User: One stretch of this target's binding site stands out: an exposed loop tryptophan, followed by proline and aspartate. The target is a tyrosine-protein phosphatase domain from Sauria, and I have a 69-residue minibinder posed against it. What should I know before changing anything?
Target sequence: LPHGPSAPEMQQELKEVGKEQSKVEAELPANVSKNRYPHVLPYDHSRVRLSQLGEEPHSDYINANFIPGYSSPREFIVTQGPLKKTIEDFWRLVWEQGVCTVIMLTVGMENGRVLCDHYWPSESSPVTYGNLRVDLLSQSSADEWTLRAFKLWHETLREERRVSHLHYTAWPDHGIPES
Starting binder sequence: MRRREDQRRFLRYLMRKLRADVERGRRILLILPPEYIELFQKFQEKFASKGGDSVEALVEFIEIILDER

Reply: That tryptophan is the target's Trp171, in the Trp-Pro-Asp loop characteristic of these phosphatases. Binder helix 3 lies against it. Binder helix 1 runs along the target's Trp145, Leu166 and Tyr168, a binder strand pairs with target strands on both its edges, and helix 2 covers Val40 and Ile67. Everything here, structures and binding effects alike, comes from computation; nothing was measured.

User: Start with binder helix 2, where Gln44 rests against the target's Ile67. Is Q44M harmful or helpful to the complex?

Reply: Helpful, by prediction, so this variant becomes the incumbent. Met44 keeps Ile67 and also reaches the target's Phe76. The likely reason is that a greasy side chain suits these hydrophobic neighbors better than a polar amide.

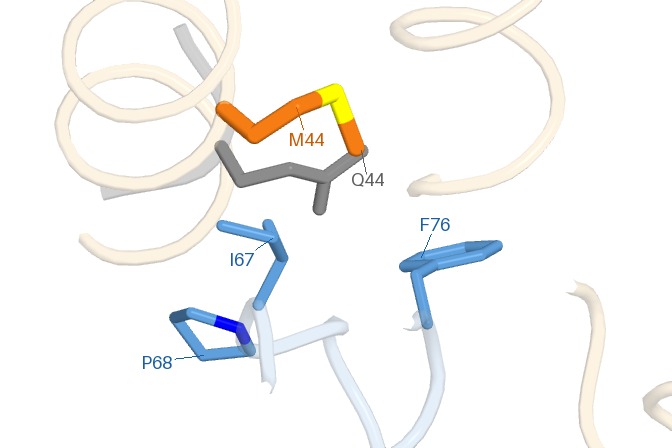
Q44M beside the target's Ile67 and Phe76, with the old side chain in gray, the new one in orange and target residues in blue. Throughout, dashed lines are the polar contacts of just the one model drawn; the text counts only contacts that most of the models share.

User: Now L14N + I31L + E45W + E68P. Binder Leu14, on helix 1, touches the target's Ile103. Ile31, on the strand, sits among Thr79, Pro82, Phe90, Val102 and Tyr119. Glu45 only grazes Val17, and Glu68 has no steady contact. Should I expect a boost?

Reply: No, expect a decline; the incumbent stays. Asn14 meets Leu166 instead of Ile103, while Leu31 keeps most of its pocket and both strand pairings. Trp45 gains nothing over Glu45, and Pro68 still has no partner. Binder Asp6 also loses its hydrogen bonds to the target. A polar Asn14 in a hydrophobic spot may contribute, but the four mutations can't be separated.

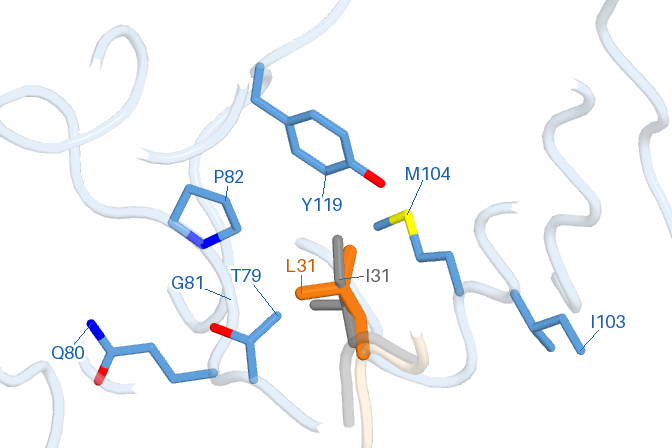
I31L among the target's Thr79, Pro82, Met104 and Tyr119.

User: How does predicted binding shift, if at all, with R27N + L30V + E35S + S54N? Binder Arg27 touches Phe66 and Ile77 and hydrogen-bonds to Gln97 and the backbone of Arg74. Leu30 rests on Ile103. Glu35 has no steady contact. Ser54 lies by Gly69, Tyr70 and Phe76, with hydrogen bonds to Glu75 and the backbone of Tyr70.

Reply: It shifts upward, and this variant becomes the incumbent. Asn27 keeps a hydrogen bond to the backbone of Gln97, and the strand pairing with Cys100 holds. Val30 gives up Ile103 but keeps its backbone pairing with Ile77 and Thr79. Ser35 hydrogen-bonds to the target's Asp173, and Asn54 to Glu75 and the backbone of Pro68. Replacing an acidic residue near Asp173 with a neutral one plausibly helps, though no single mutation can claim the credit.

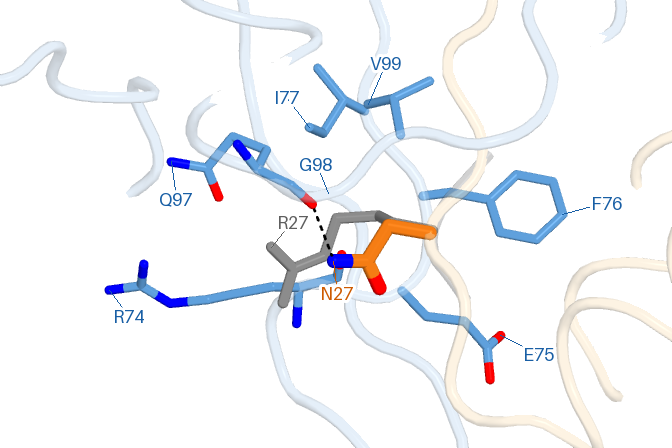
R27N near the target's Arg74, Gln97, Gly98 and Val99.

User: A48R: keep or toss, binding-wise? Binder Ala48, on helix 2, has no steady contact with the target.

Reply: Either; predicted binding is unaffected, and the incumbent stays. Arg48 does find the target's Pro68, resting on it and hydrogen-bonding to its backbone. Meanwhile, Gly51 and Asp53 lose their contacts with Tyr70, and Asp6 loses a hydrogen bond to Asp143. The gain and the losses may simply offset each other.

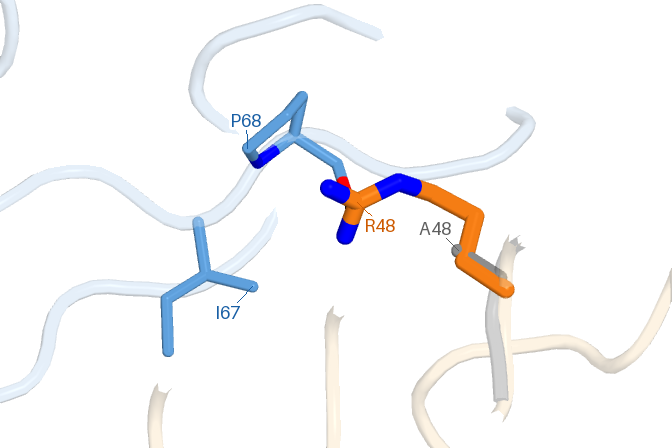
A48R near the target's Ile67 and Pro68.

User: Does K17D + V30S + L39E + I64K weaken or strengthen binding? Binder Lys17 hydrogen-bonds to Thr101, and Val30 offers only its backbone pairing. Leu39 rests on Met10 and Gln11, and Ile64 on Pro5 and Met10.

Reply: It weakens it, and by a large margin in the prediction, so the incumbent stays. Asp17 loses the hydrogen bond to Thr101, while Ser30 keeps the strand pairing. Glu39 and Lys64 both lose the hydrophobic contacts of the residues they replace. Putting charges where greasy side chains met Met10 is a reasonable suspect, but the mutations came together.

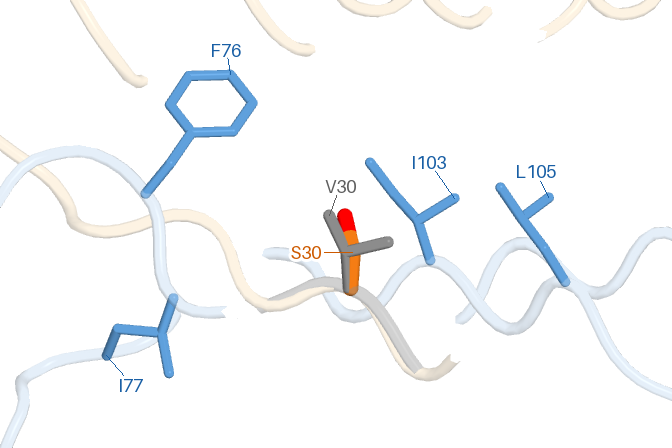
V30S on the binder strand, with the target's Phe76, Ile77, Ile103 and Leu105.

User: Give me your verdict on L29V: a help, a hindrance, or neither? Binder Leu29 is buried in the strand against Ile77, Thr79, Phe90, Leu93, Val99 and Val102.

Reply: Neither, really; the prediction is level and the incumbent stays. The shorter Val29 loses Thr79, Phe90 and Leu93 but keeps Ile77, Val99 and Val102, along with its backbone pairing to Thr101 and Ile103. It is still hydrophobic, which probably explains the tolerance.

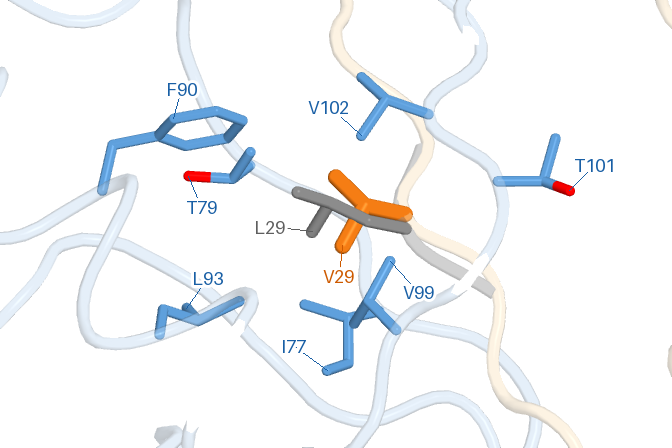
L29V among the target's Ile77, Phe90, Leu93, Val99 and Val102.

User: Is D6E + R26E + I64K + E68S harmful or helpful? Binder Asp6, on helix 1, hydrogen-bonds to Trp145 and to the backbone of Asp143 and Glu144. Arg26 touches Cys100, Ile64 touches Pro5 and Met10, and Glu68 touches Ser6 and Ala7.

Reply: Neither; it is predicted to be roughly neutral, and the incumbent stays. Glu6 keeps a hydrogen bond to Trp145 but now sits close to Asp143, a like charge. Glu26 still meets Cys100, Lys64 keeps Met10, and Ser68 has almost no contact left. Enough contacts may survive to absorb the changes, though effects could also be cancelling.

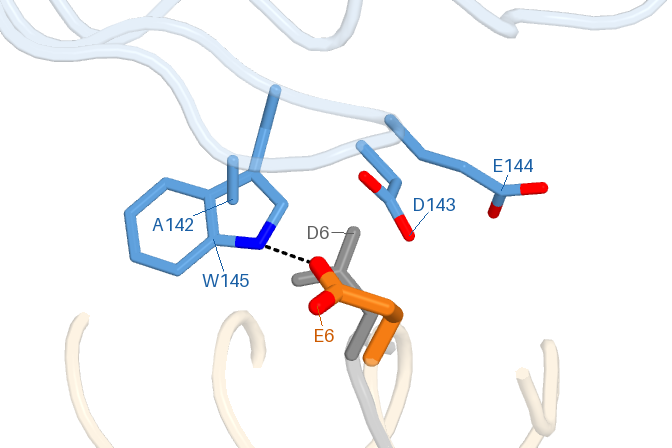
D6E near the target's Asp143, Glu144 and Trp145.

User: Should I expect Y13L to boost binding? Binder Tyr13 faces the target's Leu147 and Leu166 from helix 1.

Reply: No, expect no change; the incumbent stays. Leu13 keeps both leucines and adds Trp145, while nearby Lys17 trades its hydrogen bond to Thr101 for one to Ser164. The surroundings are hydrophobic, so leucine seems to serve about as well as tyrosine.

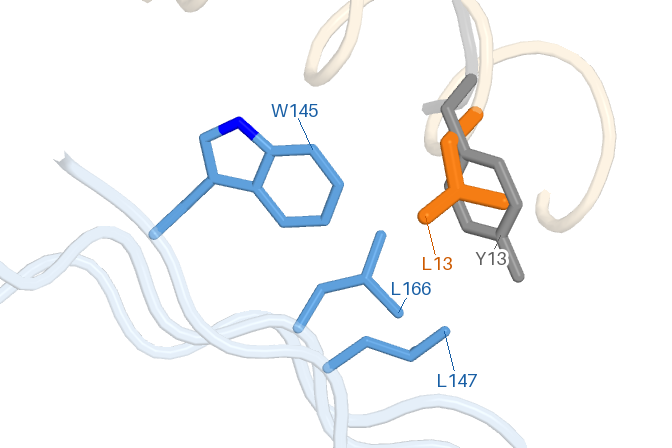
Y13L facing the target's Trp145, Leu147 and Leu166.

User: How does binding shift with I28F + L29V + G51R + I65K? Binder Ile28 touches Phe76 and Ile103, and Leu29 fills the pocket described earlier. Gly51 makes a backbone hydrogen bond to Tyr70, and Ile65 rests on Trp171 and Pro172.

Reply: It doesn't shift, by prediction, and the incumbent stays. Phe28 keeps Phe76 and Ile103 and adds Thr101, but loses one backbone pairing, with Glu75. Val29 holds on to most of its pocket. Arg51 loses the link to Tyr70, and Lys65 keeps Trp171 but not Pro172. Hydrophobic replacements at 28 and 29 may preserve the core of the contact.

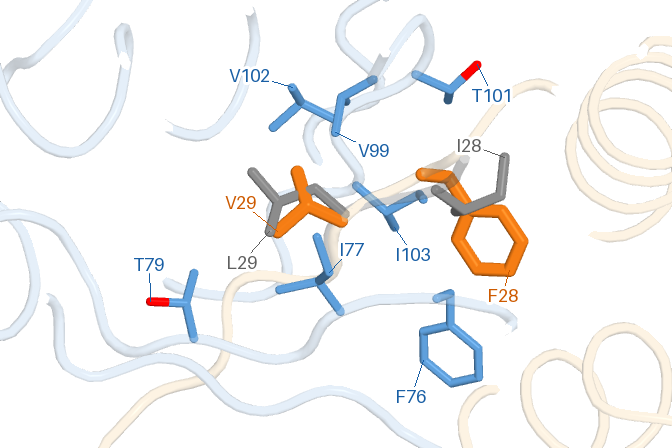
I28F + L29V on the binder strand, near the target's Phe76, Ile77, Val99 and Ile103.

User: R69I: keep or toss? Binder Arg69, at the C-terminal end, forms a salt bridge with the target's Glu144 and rests on Pro172.

Reply: Toss; predicted binding worsens, and the incumbent stays. Ile69 gains hydrophobic contact with Tyr168 and Trp171 and keeps Pro172, yet the salt bridge is gone. Since this mutation was made alone, losing the positive charge opposite Glu144 is the likeliest explanation.

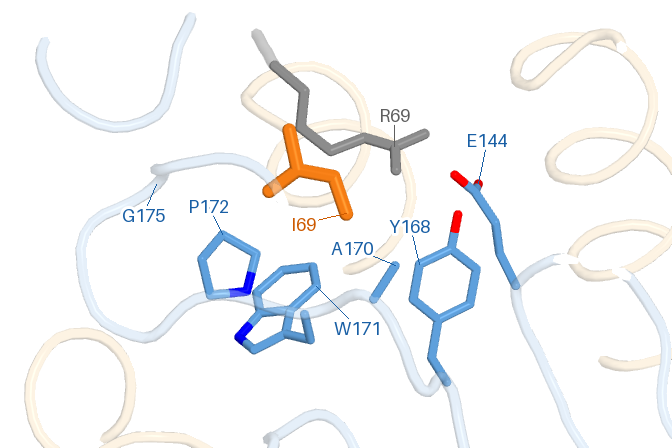
R69I near the target's Glu144, Tyr168, Trp171 and Pro172.

User: Does I65V weaken or strengthen binding? Binder Ile65, on helix 3, touches Trp171 and Pro172.

Reply: Neither; the prediction holds steady, and so does the incumbent. Val65 touches the same two residues. It is slightly smaller but equally greasy, so little seems to be lost.

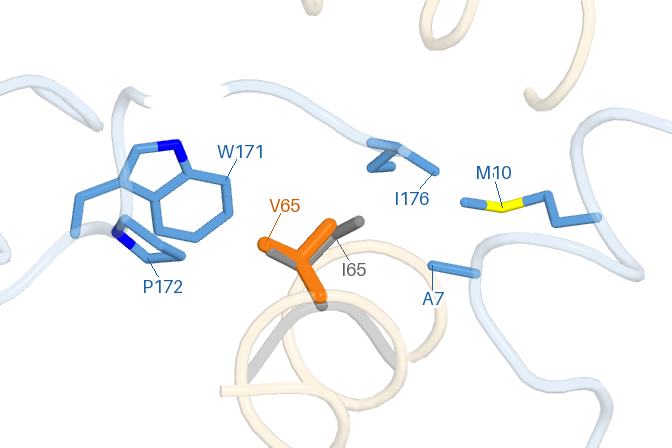
I65V against the target's Trp171 and Pro172.

User: Your verdict on F10Q + L29Q + V30I + I37V? Binder Phe10, on helix 1, lies against Trp145, Leu166 and Tyr168. Leu29 is in its pocket, Val30 pairs through its backbone, and Ile37 touches Val40 and Gln80.

Reply: A hindrance, and a large one in the prediction; the incumbent stays. Gln10 loses the firm contact Phe10 had. Gln29 gains a hydrogen bond to Thr79 but loses Leu93 and Val102. Ile30 adds Phe76 and Ile103, and Val37 keeps only Val40. Polar glutamines in two hydrophobic places probably cost the most, although the set doesn't separate them.

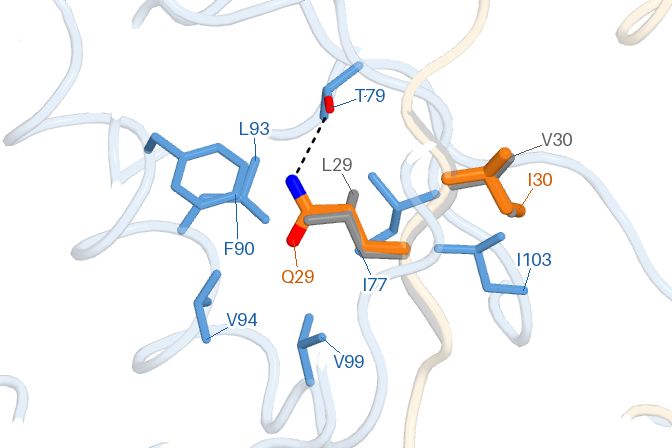
L29Q + V30I near the target's Ile77, Thr79, Phe90, Leu93 and Ile103.

User: Is R3Y + F10M + R26I + L29W harmful or helpful? Binder Arg3 rests on Glu144, and Arg26 on Cys100. Phe10 and Leu29 are as before.

Reply: Harmful, by prediction, so the incumbent stays. Tyr3 loses Glu144. Met10 keeps Trp145 and picks up Leu147, but drops Leu166 and Tyr168. Ile26 still meets Cys100, and Trp29 keeps its whole pocket and adds Val94. Asp6 also loses its hydrogen bonds to the backbone of Asp143 and Glu144. Removing a positive charge beside Glu144 may be part of the cost, but that is not isolated.

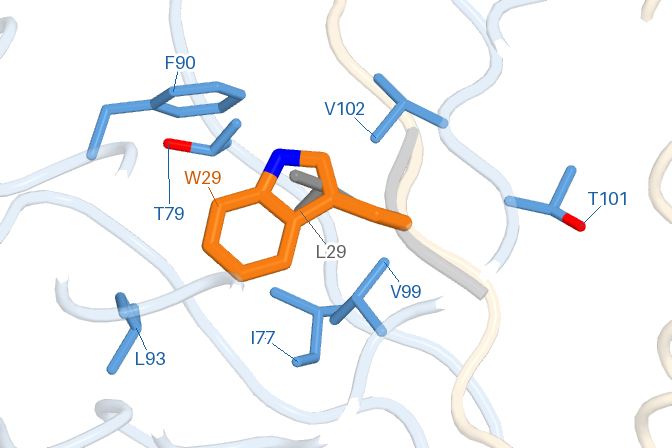
L29W among the target's Ile77, Phe90, Leu93, Val99 and Val102.

User: Should I expect V30T + L32I + E38I + F61E to boost binding? Val30 is again the backbone-pairing residue. Binder Leu32 touches Leu105 and Trp171 and pairs with Thr79, Glu38 only grazes Tyr43, and Phe61 rests on Met10 and Trp171.

Reply: No, expect a steep decline; the incumbent stays. The binder settles in a shifted position on the target. Thr30 keeps its pairing and adds Ile103, but Ile32 loses Trp171 and the pairing with Thr79. Ile38 finds no steady contact, and neither does Glu61. Swapping an aromatic ring beside Trp171 for a negative charge is a plausible cause, with the usual caution about grouped mutations.

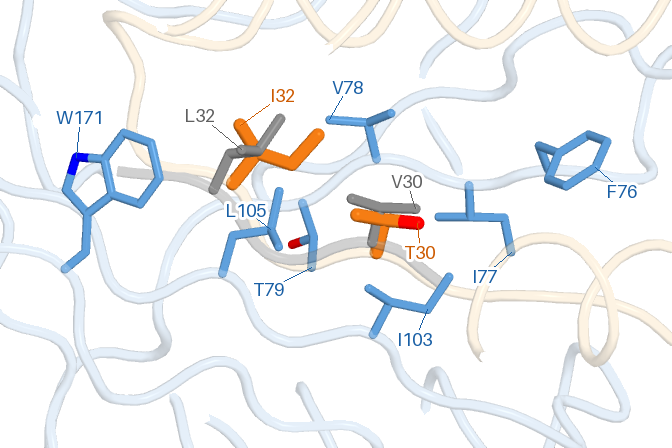
V30T + L32I near the target's Val78, Thr79, Ile103, Leu105 and Trp171.

User: How does binding shift with L14I + E45F + G51F + L58F? Binder Leu14 touches Ile103 and Leu166, Glu45 touches Val17, Gly51 makes its backbone hydrogen bond to Tyr70, and Leu58 rests on Phe76.

Reply: It doesn't shift, by prediction, and the incumbent stays. Ile14 has only marginal contact with its old partners, Phe45 keeps Val17, and Phe51 loses Tyr70. Phe58 keeps Phe76 and adds Ile103 and Leu105. The larger ring at 58 may make up for what is lost elsewhere.

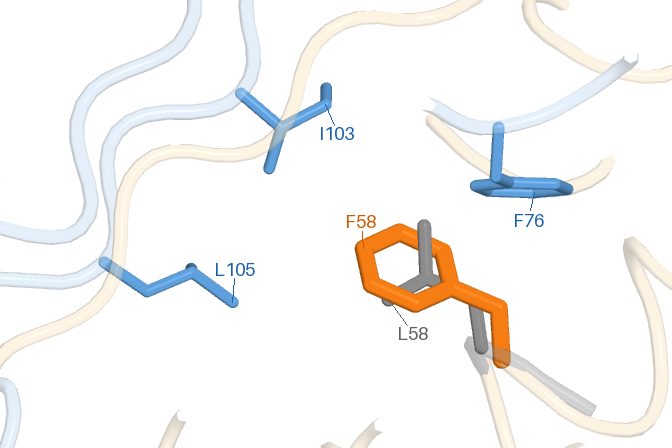
L58F near the target's Phe76, Ile103 and Leu105.

User: And D6E by itself: keep or toss? Binder Asp6 has the hydrogen bonds to Trp145, Asp143 and Glu144 described earlier.

Reply: Either; predicted binding is unaffected, and the incumbent stays. Glu6 keeps a hydrogen bond to Trp145 and rests on Asp143, but loses those to the backbone of Asp143 and Glu144. The charge is unchanged, which may be why the longer side chain is tolerated.

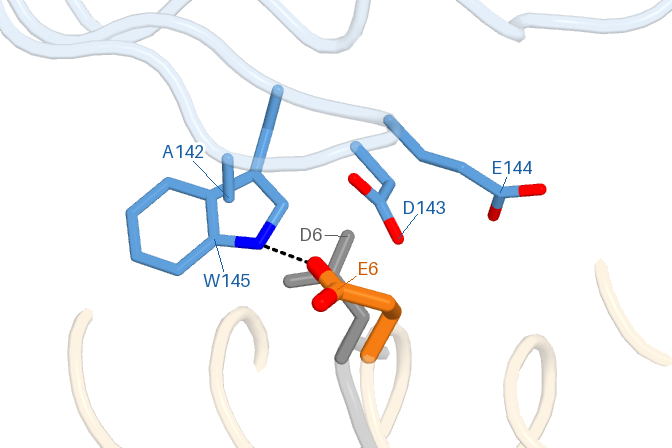
D6E near the target's Asp143, Glu144 and Trp145.

User: So which sequence is the overall best?

Reply: The incumbent carrying Q44M + R27N + L30V + E35S + S54N, which is predicted to bind better than the starting design.
Final binder sequence: MRRREDQRRFLRYLMRKLRADVERGRNILVILPPSYIELFQKFMEKFASKGGDNVEALVEFIEIILDER

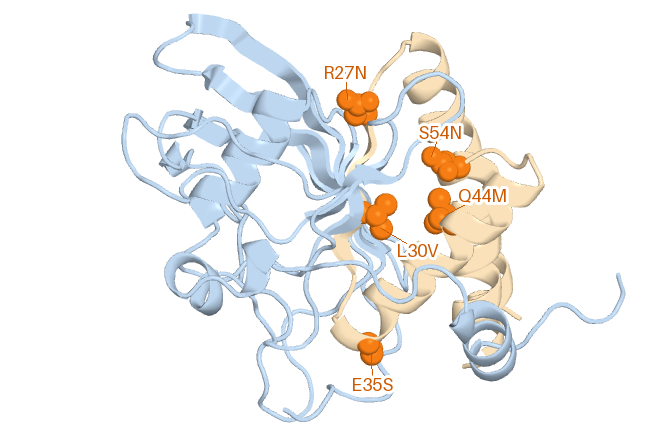
The whole final complex, with the target in pale blue, the binder in pale orange and the side chains that differ from the start as orange spheres.

User: What does this target want from a binder?

Reply: The predictions favor a greasy core with a few well-placed charges. On helix 1, position 10 looks best as phenylalanine against Trp145, Leu166 and Tyr168; both variants that changed it fell, though always alongside other mutations. Position 13 accepts tyrosine or leucine, and position 6 accepts either acid.

On the strand, keep the backbone pairing on both edges. Position 29 should be hydrophobic: valine matches leucine, while glutamine and tryptophan appeared only in losing groups. On helix 2, methionine at 44 is the clearest single gain, and leucine at 39 is worth keeping near Met10. On helix 3, keep phenylalanine at 61 and a hydrophobic residue at 65 facing Trp171, though lysine at 65 was tolerated within one group.

At the C-terminal end, keep arginine at 69 for Glu144; that loss was isolated. Above all, avoid putting acidic or polar side chains into the hydrophobic contacts: the steepest predicted declines all came from groups that did so.